Target, a bacterial UPF0758 domain-containing protein: MNSKSQRWHHPGGKLRELGAETLTDAELLSILIAPGIEGKPAEEIAREILQKFGGFKGMANQPLEKLLDIKGLGDTKIIRIAAAFEIARRVIHGEFK

Starting binder, a nanobody (VHH): QVQLQESGGGLVQPGGSLRLSCAASGSISRFNSMGWYRQTPGNQRELVATISSSGNTDYADSLKGRFTISRENAENTVYLQMNSLKPEDTAIYYCKYRRLALGVIDYIYWGQGTQVTVSS

The two are predicted to dock like this:
Amino acid sequence: MNSKSQRWHHPGGKLRELGAETLTDAELLSILIAPGIEGKPAEEIAREILQKFGGFKGMANQPLEKLLDIKGLGDTKIIRIAAAFEIARRVIHGEFK
Amino acid sequence: QVQLQESGGGLVQPGGSLRLSCAASGSISRFNSMGWYRQTPGNQRELVATISSSGNTDYADSLKGRFTISRENAENTVYLQMNSLKPEDTAIYYCKYRRLALGVIDYIYWGQGTQVTVSS
């Protein structure tokens, strides 16, 4: 069997080895909110977010408080998501500070 | 959905002090910031100070040191302590409530304003 097989328990390793474009949306989001909580890995939390809101597009403009409905998200992880969305907004609109 | 009630304005002599308050009611978000803006006739509202729900503050550079923003543990009331008031501080002072959102649009609410007049 393959004794040199890769192991990525986290999408961060996949990003490093294969590039960000190879990640699913859930994998990408899971990097921002890692680690998960006991019994609920970060990727599962990310899938739940994306299902609840209808992908990244559906997440846009949602009040931050709505993310608290998802078990495993607290202030710190929600702030990371918000920062990522603000970075994207600044890149799209060319509005750097 | 959010209503803001300002109070504490009035007439004061130069060098005096006033304390403005703003109580928010309705559908209050845990992720918010509140602040004070002021406006003179014919001009746009300008930033005075903001404070996040966790207590992080930001001030207009020219007002730093004279004005202090704070909020109560109730998390729905914000205060502006204005010291060493000058005639150029005469304005209508508006409370702003900002519900934070992902991406492009925040939900912004304004109070009706309270007049501060510093006699020359």
């Amino acid at each position: 069997m393959n004794s040199k097989s890769q192991r990525w328990h986290h999408p961060g390793g996949k990003l490093r080895e294969l590039g960000a474009e190879t990640l699913t949306d859930a994998e990408l989001l899971s990097i921002l909110i890692a680690p998960g909580i006991e019994g609920k890995p970060a990727e599962e939390i990310a899938r739940e977010i994306l299902q609840k809101f209808g992908g990244f597009k559906g997440m846009a403009n949602q009040p931050l408080e709505k993310l608290l409905d998802i078990k495993g998200l607290g202030d710190t992880k929600i702030i990371r998501i918000a920062a990522a969305f603000e970075i994207a907004r600044r890149v799209i609109h060319g509005e750097f500070k | 959905q959010v209503q803001l009630q300002e109070s504490g304005g009035g007439l004061v002599q130069p060098g005096g002090s006033l304390r403005l308050s703003c109580a928010a009611s309705g559908s209050i978000s845990r992720f918010n910031s509140m602040g004070w803006y002021r406006q003179t006739p014919g001009n746009q509202r300008e930033l005075v100070a903001t404070i996040s729900s966790s207590g992080n503050t930001d001030y207009a550079d020219s007002l730093k040191g004279r004005f202090t923003i704070s909020r109560e543990n109730a998390e729905n009331t914000v205060y502006l302590q204005m010291n060493s008031l000058k005639p150029e501080d005469t304005a209508i002072y508006y409370c702003k409530y900002r519900r934070l959102a992902l991406g492009v649009i925040d939900y912004i609410y304004w109070g009706q304003g309270t007049q501060v007049t510093v006699s020359s």

The site on the target combines helical residues (M59, L64, E65, L67, L68, D75, I78, I81, A82, F85, E86 and R89) with loop residues (A60 to P63, and G74). Positions are counted sequentially along each chain, without an antibody numbering scheme.

All structures here are computer models, and the effects on binding are predicted from them rather than measured. Each mutant is built on and compared with the reference, the best design up to that point. The first reference is the starting nanobody, which the modelling cannot place reliably on the target.

## Mutant 1: position 30

Changing R to H at position 30, in CDR1, improves predicted binding. The nanobody now takes up a defined position, with H30 lying against the target's D75 and hydrogen bonding to it. The compact imidazole may fit here better than a long, flexible arginine, though there is no reliable earlier interface to compare. This mutant becomes the reference.

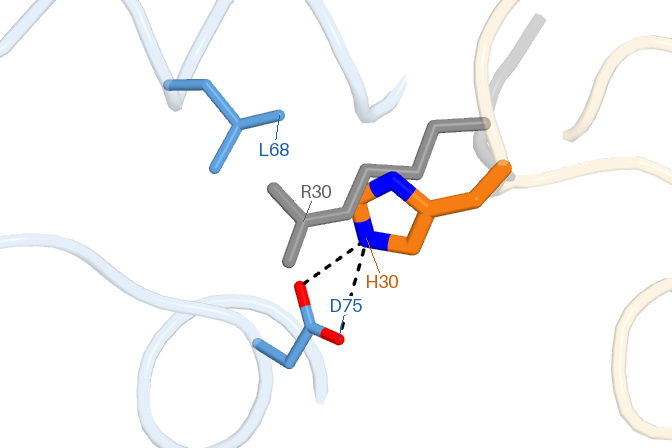
R to H at binder position 30, with the old side chain in gray, the new one in orange and the target's L68 and D75 in blue. In every panel, a dashed line is a polar contact in that particular model; the text counts only contacts that most of the models share.

## Mutant 2: position 103

With G to S at position 103, in CDR3, predicted binding is far weaker. G103 only grazes the target's N61 and F85, yet serine leaves the complex without a dependable model. The loop may need a backbone conformation that favors glycine, or may have no room for a side chain. G103 stays.

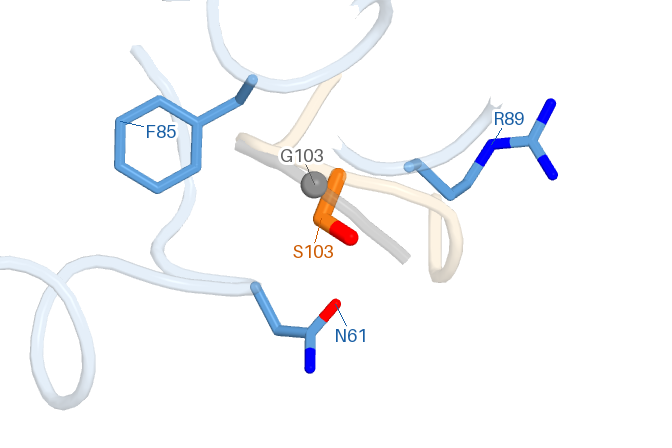
G to S at binder position 103, shown with the target's N61, F85 and R89.

## Mutant 3: positions 31 and 104

This mutant combines F to G at position 31, in CDR1, with V to S at position 104, in CDR3, and ranks much lower. In the reference, F31 rests against the target's L64, E65, L68, D75 and I78, while V104 makes a backbone hydrogen bond to the target's N61. The mutant has no settled placement. Removing the ring is a plausible cause, but the two changes cannot be separated, and both are dropped.

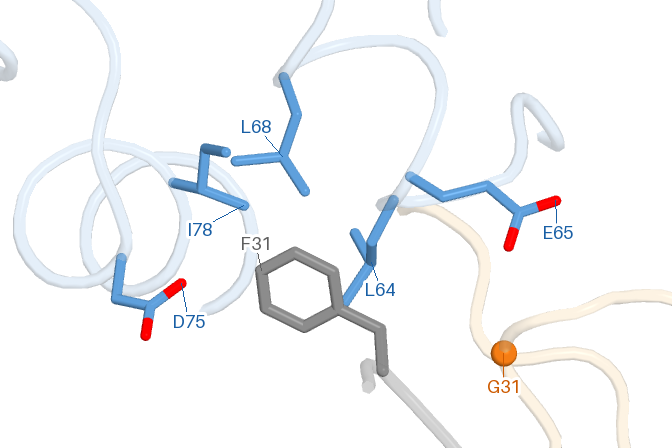
F to G at binder position 31, shown with the target's L64, E65, L68, D75 and I78.

## Mutant 4: position 99

R to E at position 99, in CDR3, is predicted to improve binding. R99 lies against the target's P63 and forms a salt bridge with E65, but it also sits close to the like charge of K66. E99 only skims P63 and E65. Meanwhile, the binder's H30 leaves the target's D75 for E65, hydrogen bonding through both backbone and side chain. Relief of the repulsion and this new arrangement may together outweigh the lost salt bridge. E99 joins H30 in the reference.

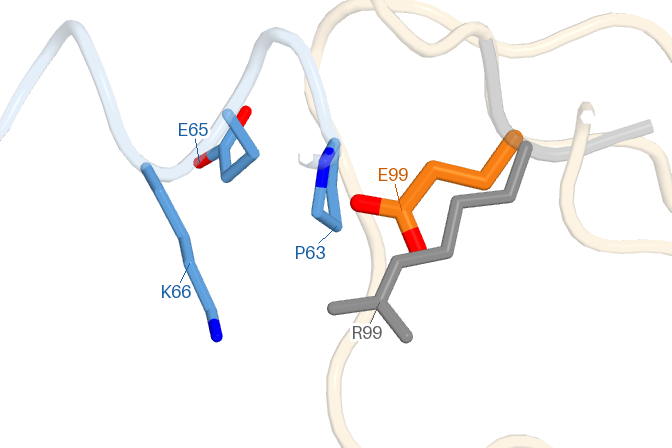
R to E at binder position 99, shown with the target's P63, E65 and K66.

## Mutant 5: position 54

After S to R at position 54, in CDR2, predicted binding is essentially unchanged. S54 has no consistent contact with the target. R54 reaches the target's D75 to form a salt bridge, while the binder's I105 loses touch with the target's N61. These effects may cancel, or the ion pair may gain little over leaving both charges in water. The reference keeps S54.

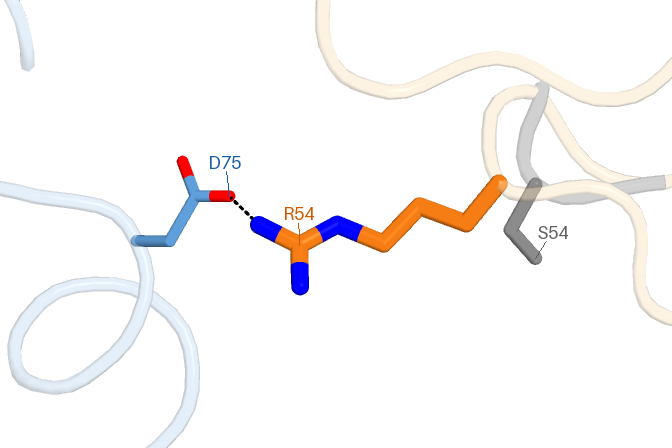
S to R at binder position 54, shown with the target's D75.

## Mutant 6: position 31

Predicted binding is sharply reduced by F to N at position 31. The phenyl ring covers the target's L64, L68 and I78, and with asparagine the docking becomes uncertain. A small polar amide is probably a poor cover for these nonpolar side chains, even with the target's E65 and D75 available as hydrogen bond partners. F31 is retained.

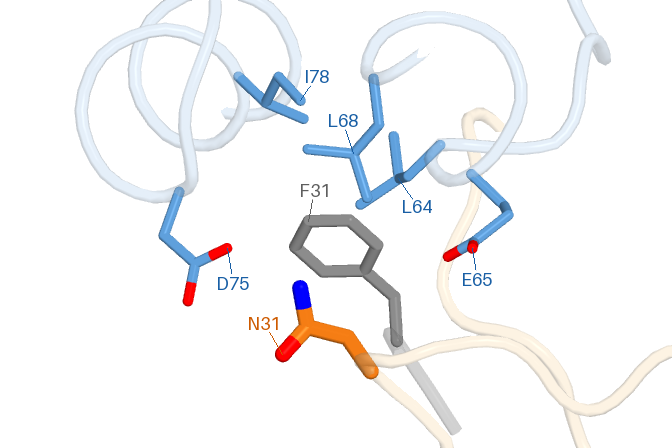
F to N at binder position 31, overlaid on the earlier design's pose with the target's L64, E65, L68, D75 and I78.

## Mutant 7: position 107

The mutant with Y to S at position 107, in CDR3, ranks lower. Y107 leans on the target's P63 and donates a hydrogen bond to the backbone of N61, whereas S107 makes no lasting contact. Serine keeps a hydroxyl but appears too short to use it, and it has no ring to set against the proline. The change is discarded.

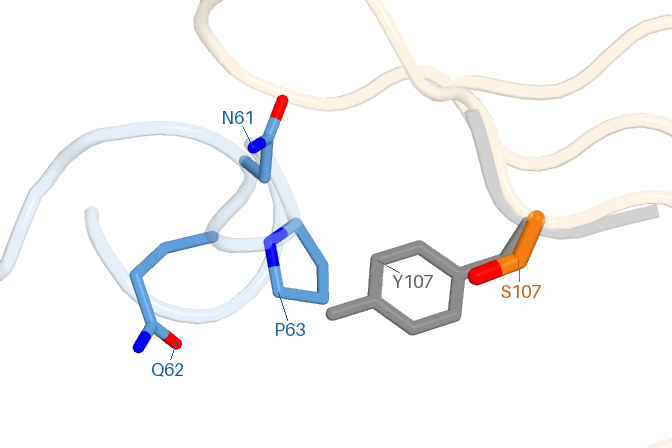
Y to S at binder position 107, shown with the target's N61, Q62 and P63.

## Mutant 8: position 31

F to K at position 31 is predicted to impair binding severely. Lysine might seem a match for the target's E65 and D75, which border the ring of F31, but no reliable complex emerges. A thin chain with a charged tip probably cannot replace a broad face against the target's L64, L68 and I78. The reference is unchanged.

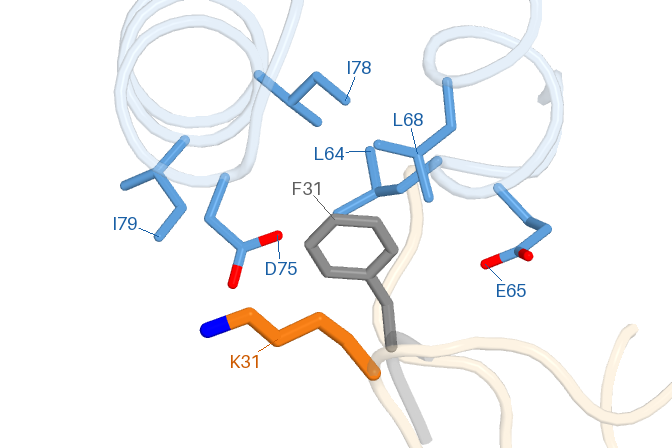
F to K at binder position 31, overlaid on the earlier design's pose with the target's L64, E65, L68, D75, I78 and I79.

## Mutant 9: position 102

With L to Q at position 102, in CDR3, the design ranks far lower. L102 nestles among the target's M59, L64, L67, I81, A82 and F85, and its backbone hydrogen bonds with the backbone of the target's N61 and Q62. Glutamine is similar in size, but the complex is no longer well defined, probably because burying an amide in this hydrophobic pocket is costly. L102 stays.

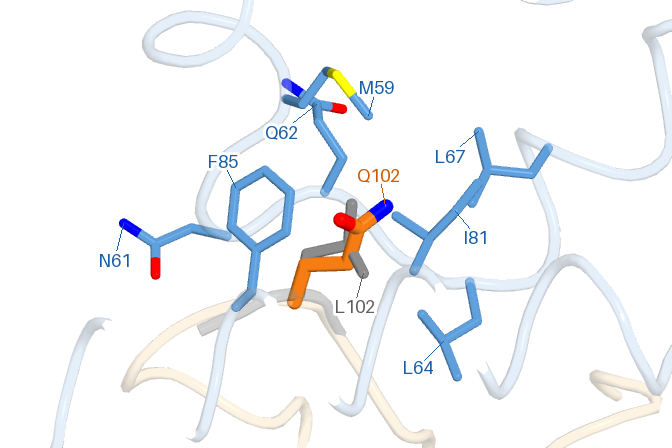
L to Q at binder position 102, shown with the target's M59, N61, Q62, L64, L67, I81 and F85.

## Mutant 10: position 107

Changing Y to E at position 107 makes predicted binding much weaker. Like serine, glutamate gives up both the contact with the target's P63 and the hydrogen bond to the backbone of N61. The binder's I105 also comes away from the target's N61, so the disturbance may spread along the loop. The reference keeps Y107.

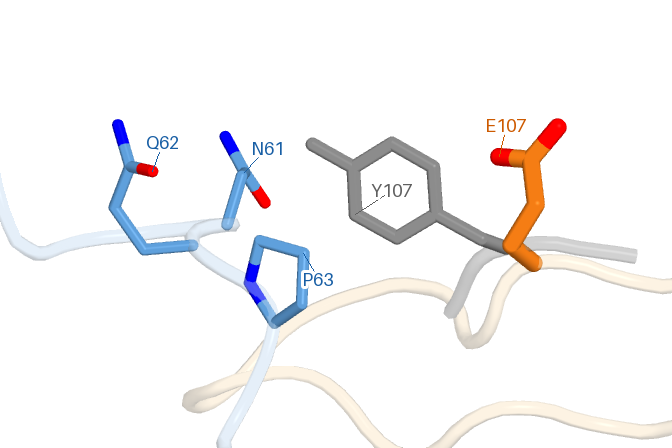
Y to E at binder position 107, shown with the target's N61, Q62 and P63.

## Mutant 11: positions 31 and 104

Together, F to W at position 31 and V to I at position 104 reduce predicted binding. W31 touches the same target residues as F31 and adds a hydrogen bond to D75. Where V104 now rests on the target's R89, I104 rests on N61. These contacts do not explain the decline. Either larger side chain could be a less comfortable fit, and neither is carried forward.

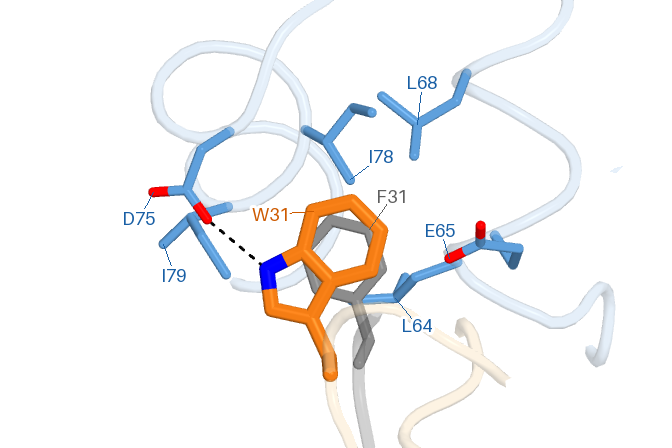
F to W at binder position 31, shown with the target's L64, E65, L68, D75, I78 and I79.

## Mutant 12: position 102

Predicted binding falls steeply with L to H at position 102. Leucine's fit in the pocket running from the target's M59 to F85 gives way to an uncertain placement of the whole nanobody. Histidine is flat and polar, so this result and the glutamine one both suggest a pocket suited to an aliphatic side chain. L102 is retained.

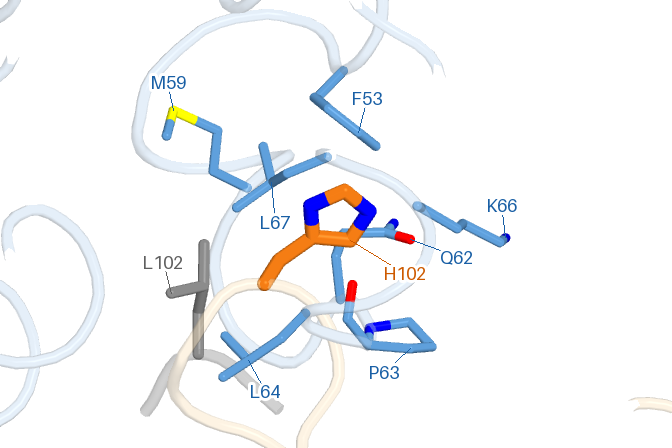
L to H at binder position 102, overlaid on the earlier design's pose with the target's F53, M59, Q62, P63, L64, K66 and L67.

## Mutant 13: positions 31 and 104

Pairing F to Y at position 31 with V to R at position 104 gives stronger predicted binding. Y31 preserves the ring's contacts with the target's L64, E65, L68, D75 and I78 and adds a hydrogen bond to D75. R104 only brushes the target's N61 and R89, in place of valine's firmer contact with R89.

Tyrosine plausibly suits a nonpolar patch with an acidic rim. However, neither change is tested alone, and the tryptophan mutant gains a bond to the same aspartate while ranking lower. Both changes enter the reference.

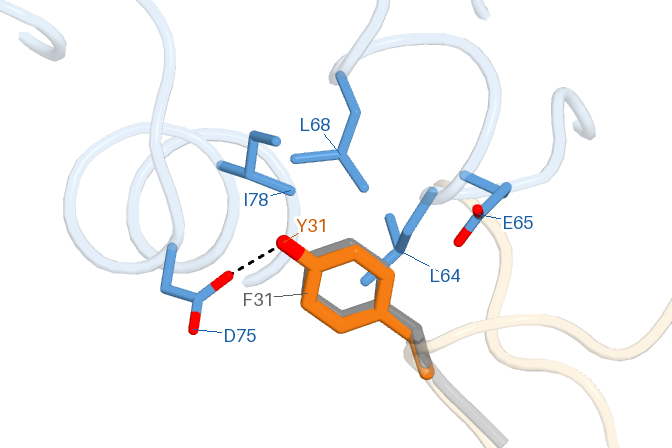
F to Y at binder position 31, shown with the target's L64, E65, L68, D75 and I78.

## Mutant 14: position 33

The design ranks higher with S to I at position 33, in CDR1. Neither side chain makes steady contact with the target. Elsewhere, the binder's I105 gains contact with the target's R89, and Y107 loses its hydrogen bond to the backbone of the target's N61. Isoleucine may act indirectly by supporting the binding loops, but the contacts leave the cause open. I33 is carried forward.

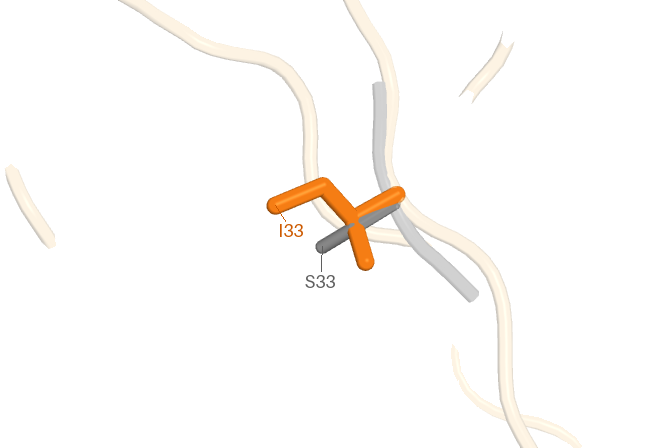
S to I at binder position 33, with no target residue near enough to be drawn.

## Mutant 15: positions 31 and 103

Y to D at position 31, combined with G to D at position 103, is predicted to impair binding greatly. The complex cannot be modelled with confidence. D31 removes the ring and would put a negative charge near the target's E65 and D75. D103 adds a side chain where glycine just skirts the target's N61, F85 and R89, and where even serine is poorly tolerated. Either change could be enough, and both are dropped.

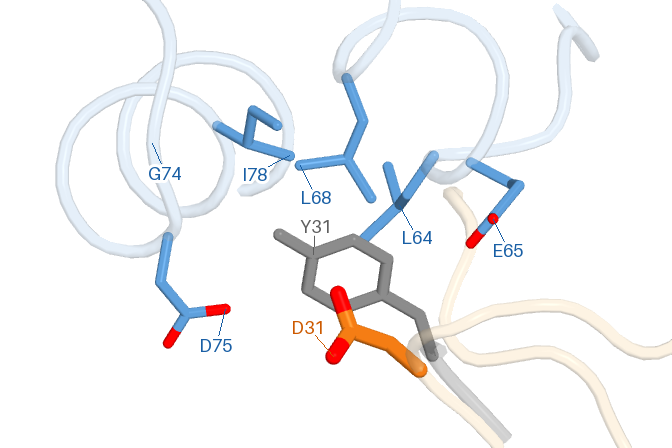
Y to D at binder position 31, overlaid on the earlier design's pose with the target's L64, E65, L68, G74, D75 and I78.

## Mutant 16: position 107

Predicted binding is weaker after Y to D at position 107. Aspartate makes only glancing contact with the target's P63, and the binder's I105 separates from the target's R89. Because Y107 no longer hydrogen bonds to the target in this reference, the result suggests that its ring is useful in its own right. Y107 stays.

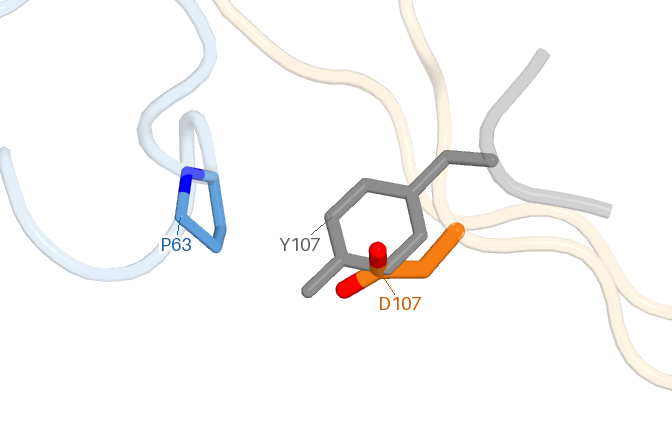
Y to D at binder position 107, shown with the target's P63.

## Mutant 17: positions 100 and 102

The mutant with L to Y at both positions 100 and 102, in CDR3, ranks much lower. L100 lies against the target's L64 and shares a backbone hydrogen bond with it, while L102 fills the hydrophobic pocket. With two tyrosines, no dependable arrangement is found. Their bulk may disrupt the close pairing of the backbones, though neither can be singled out. Both leucines remain.

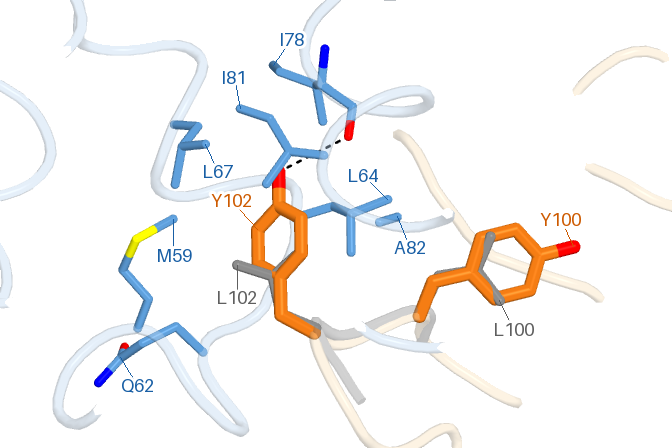
L to Y at binder positions 100 and 102, shown with the target's M59, Q62, L64, L67, I78, I81 and A82.

## Mutant 18: position 31

Y to L at position 31 greatly reduces predicted binding. Tyrosine spans the target's L64, L68 and I78 and hydrogen bonds to D75, while leucine leaves the nanobody's placement unresolved. Phenylalanine supports a defined complex without that bond, so the likelier loss is the flat aromatic surface. Hydrophobicity alone seems insufficient, and Y31 is kept.

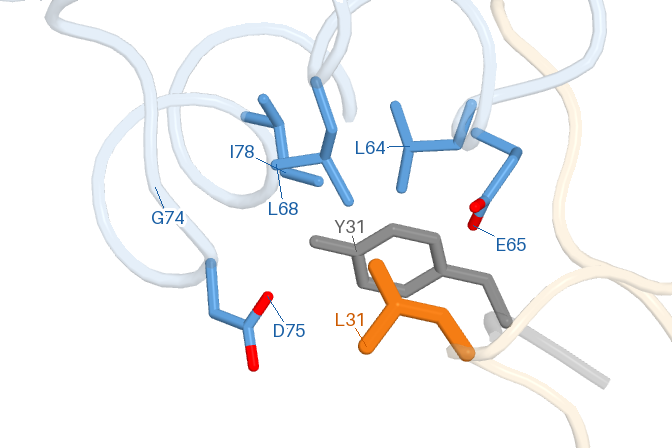
Y to L at binder position 31, overlaid on the earlier design's pose with the target's L64, E65, L68, G74, D75 and I78.

## The resulting design

Mutant 14 is the best design overall. It ranks far higher than the starting nanobody, has a confidently modelled interface, and carries five changed residues: H30, Y31, I33, E99 and R104.

Its sequence is: QVQLQESGGGLVQPGGSLRLSCAASGSISHYNIMGWYRQTPGNQRELVATISSSGNTDYADSLKGRFTISRENAENTVYLQMNSLKPEDTAIYYCKYRELALGRIDYIYWGQGTQVTVSS

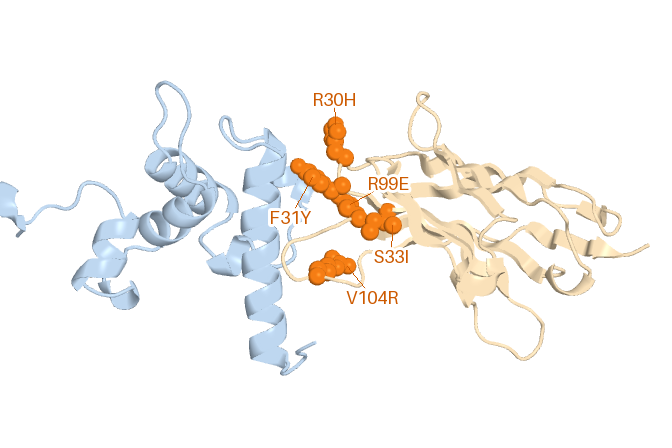
The whole final complex, with the target in pale blue, the binder in pale orange and the side chains that differ from the start as orange spheres.

## What the target asks of a binder

The predictions favor two anchors. One is leucine at binder position 102, in the pocket formed by the target's M59, L64, L67, I81, A82 and F85. The backbones of the binder's L100 and L102 pair with the target's backbone at N61, Q62 and L64, and glycine is preferred at binder position 103. The other anchor is an aromatic ring at binder position 31, over the target's L64, L68 and I78. Phenylalanine serves, and the best design uses tyrosine, which also hydrogen bonds to the target's D75.

Around these anchors, the models place the binder's S29 and H30 in hydrogen bonds with the target's E65, and favor tyrosine at binder position 107 against the target's P63. Glutamate is preferred to arginine at binder position 99, near the target's K66. The binder's R104 and I105 touch the target's N61 and R89, respectively, though their individual value is untested, and I33 appears to help without direct contact.

The predictions argue against nonaromatic residues at binder position 31, polar ones at 102, side chains at 103, paired tyrosines at 100 and 102, and serine or acidic residues at 107. They also give little reason to chase salt bridges for their own sake: adding one to the target's D75 leaves predicted binding unchanged, and the mutant that gives one up at E65 ranks higher.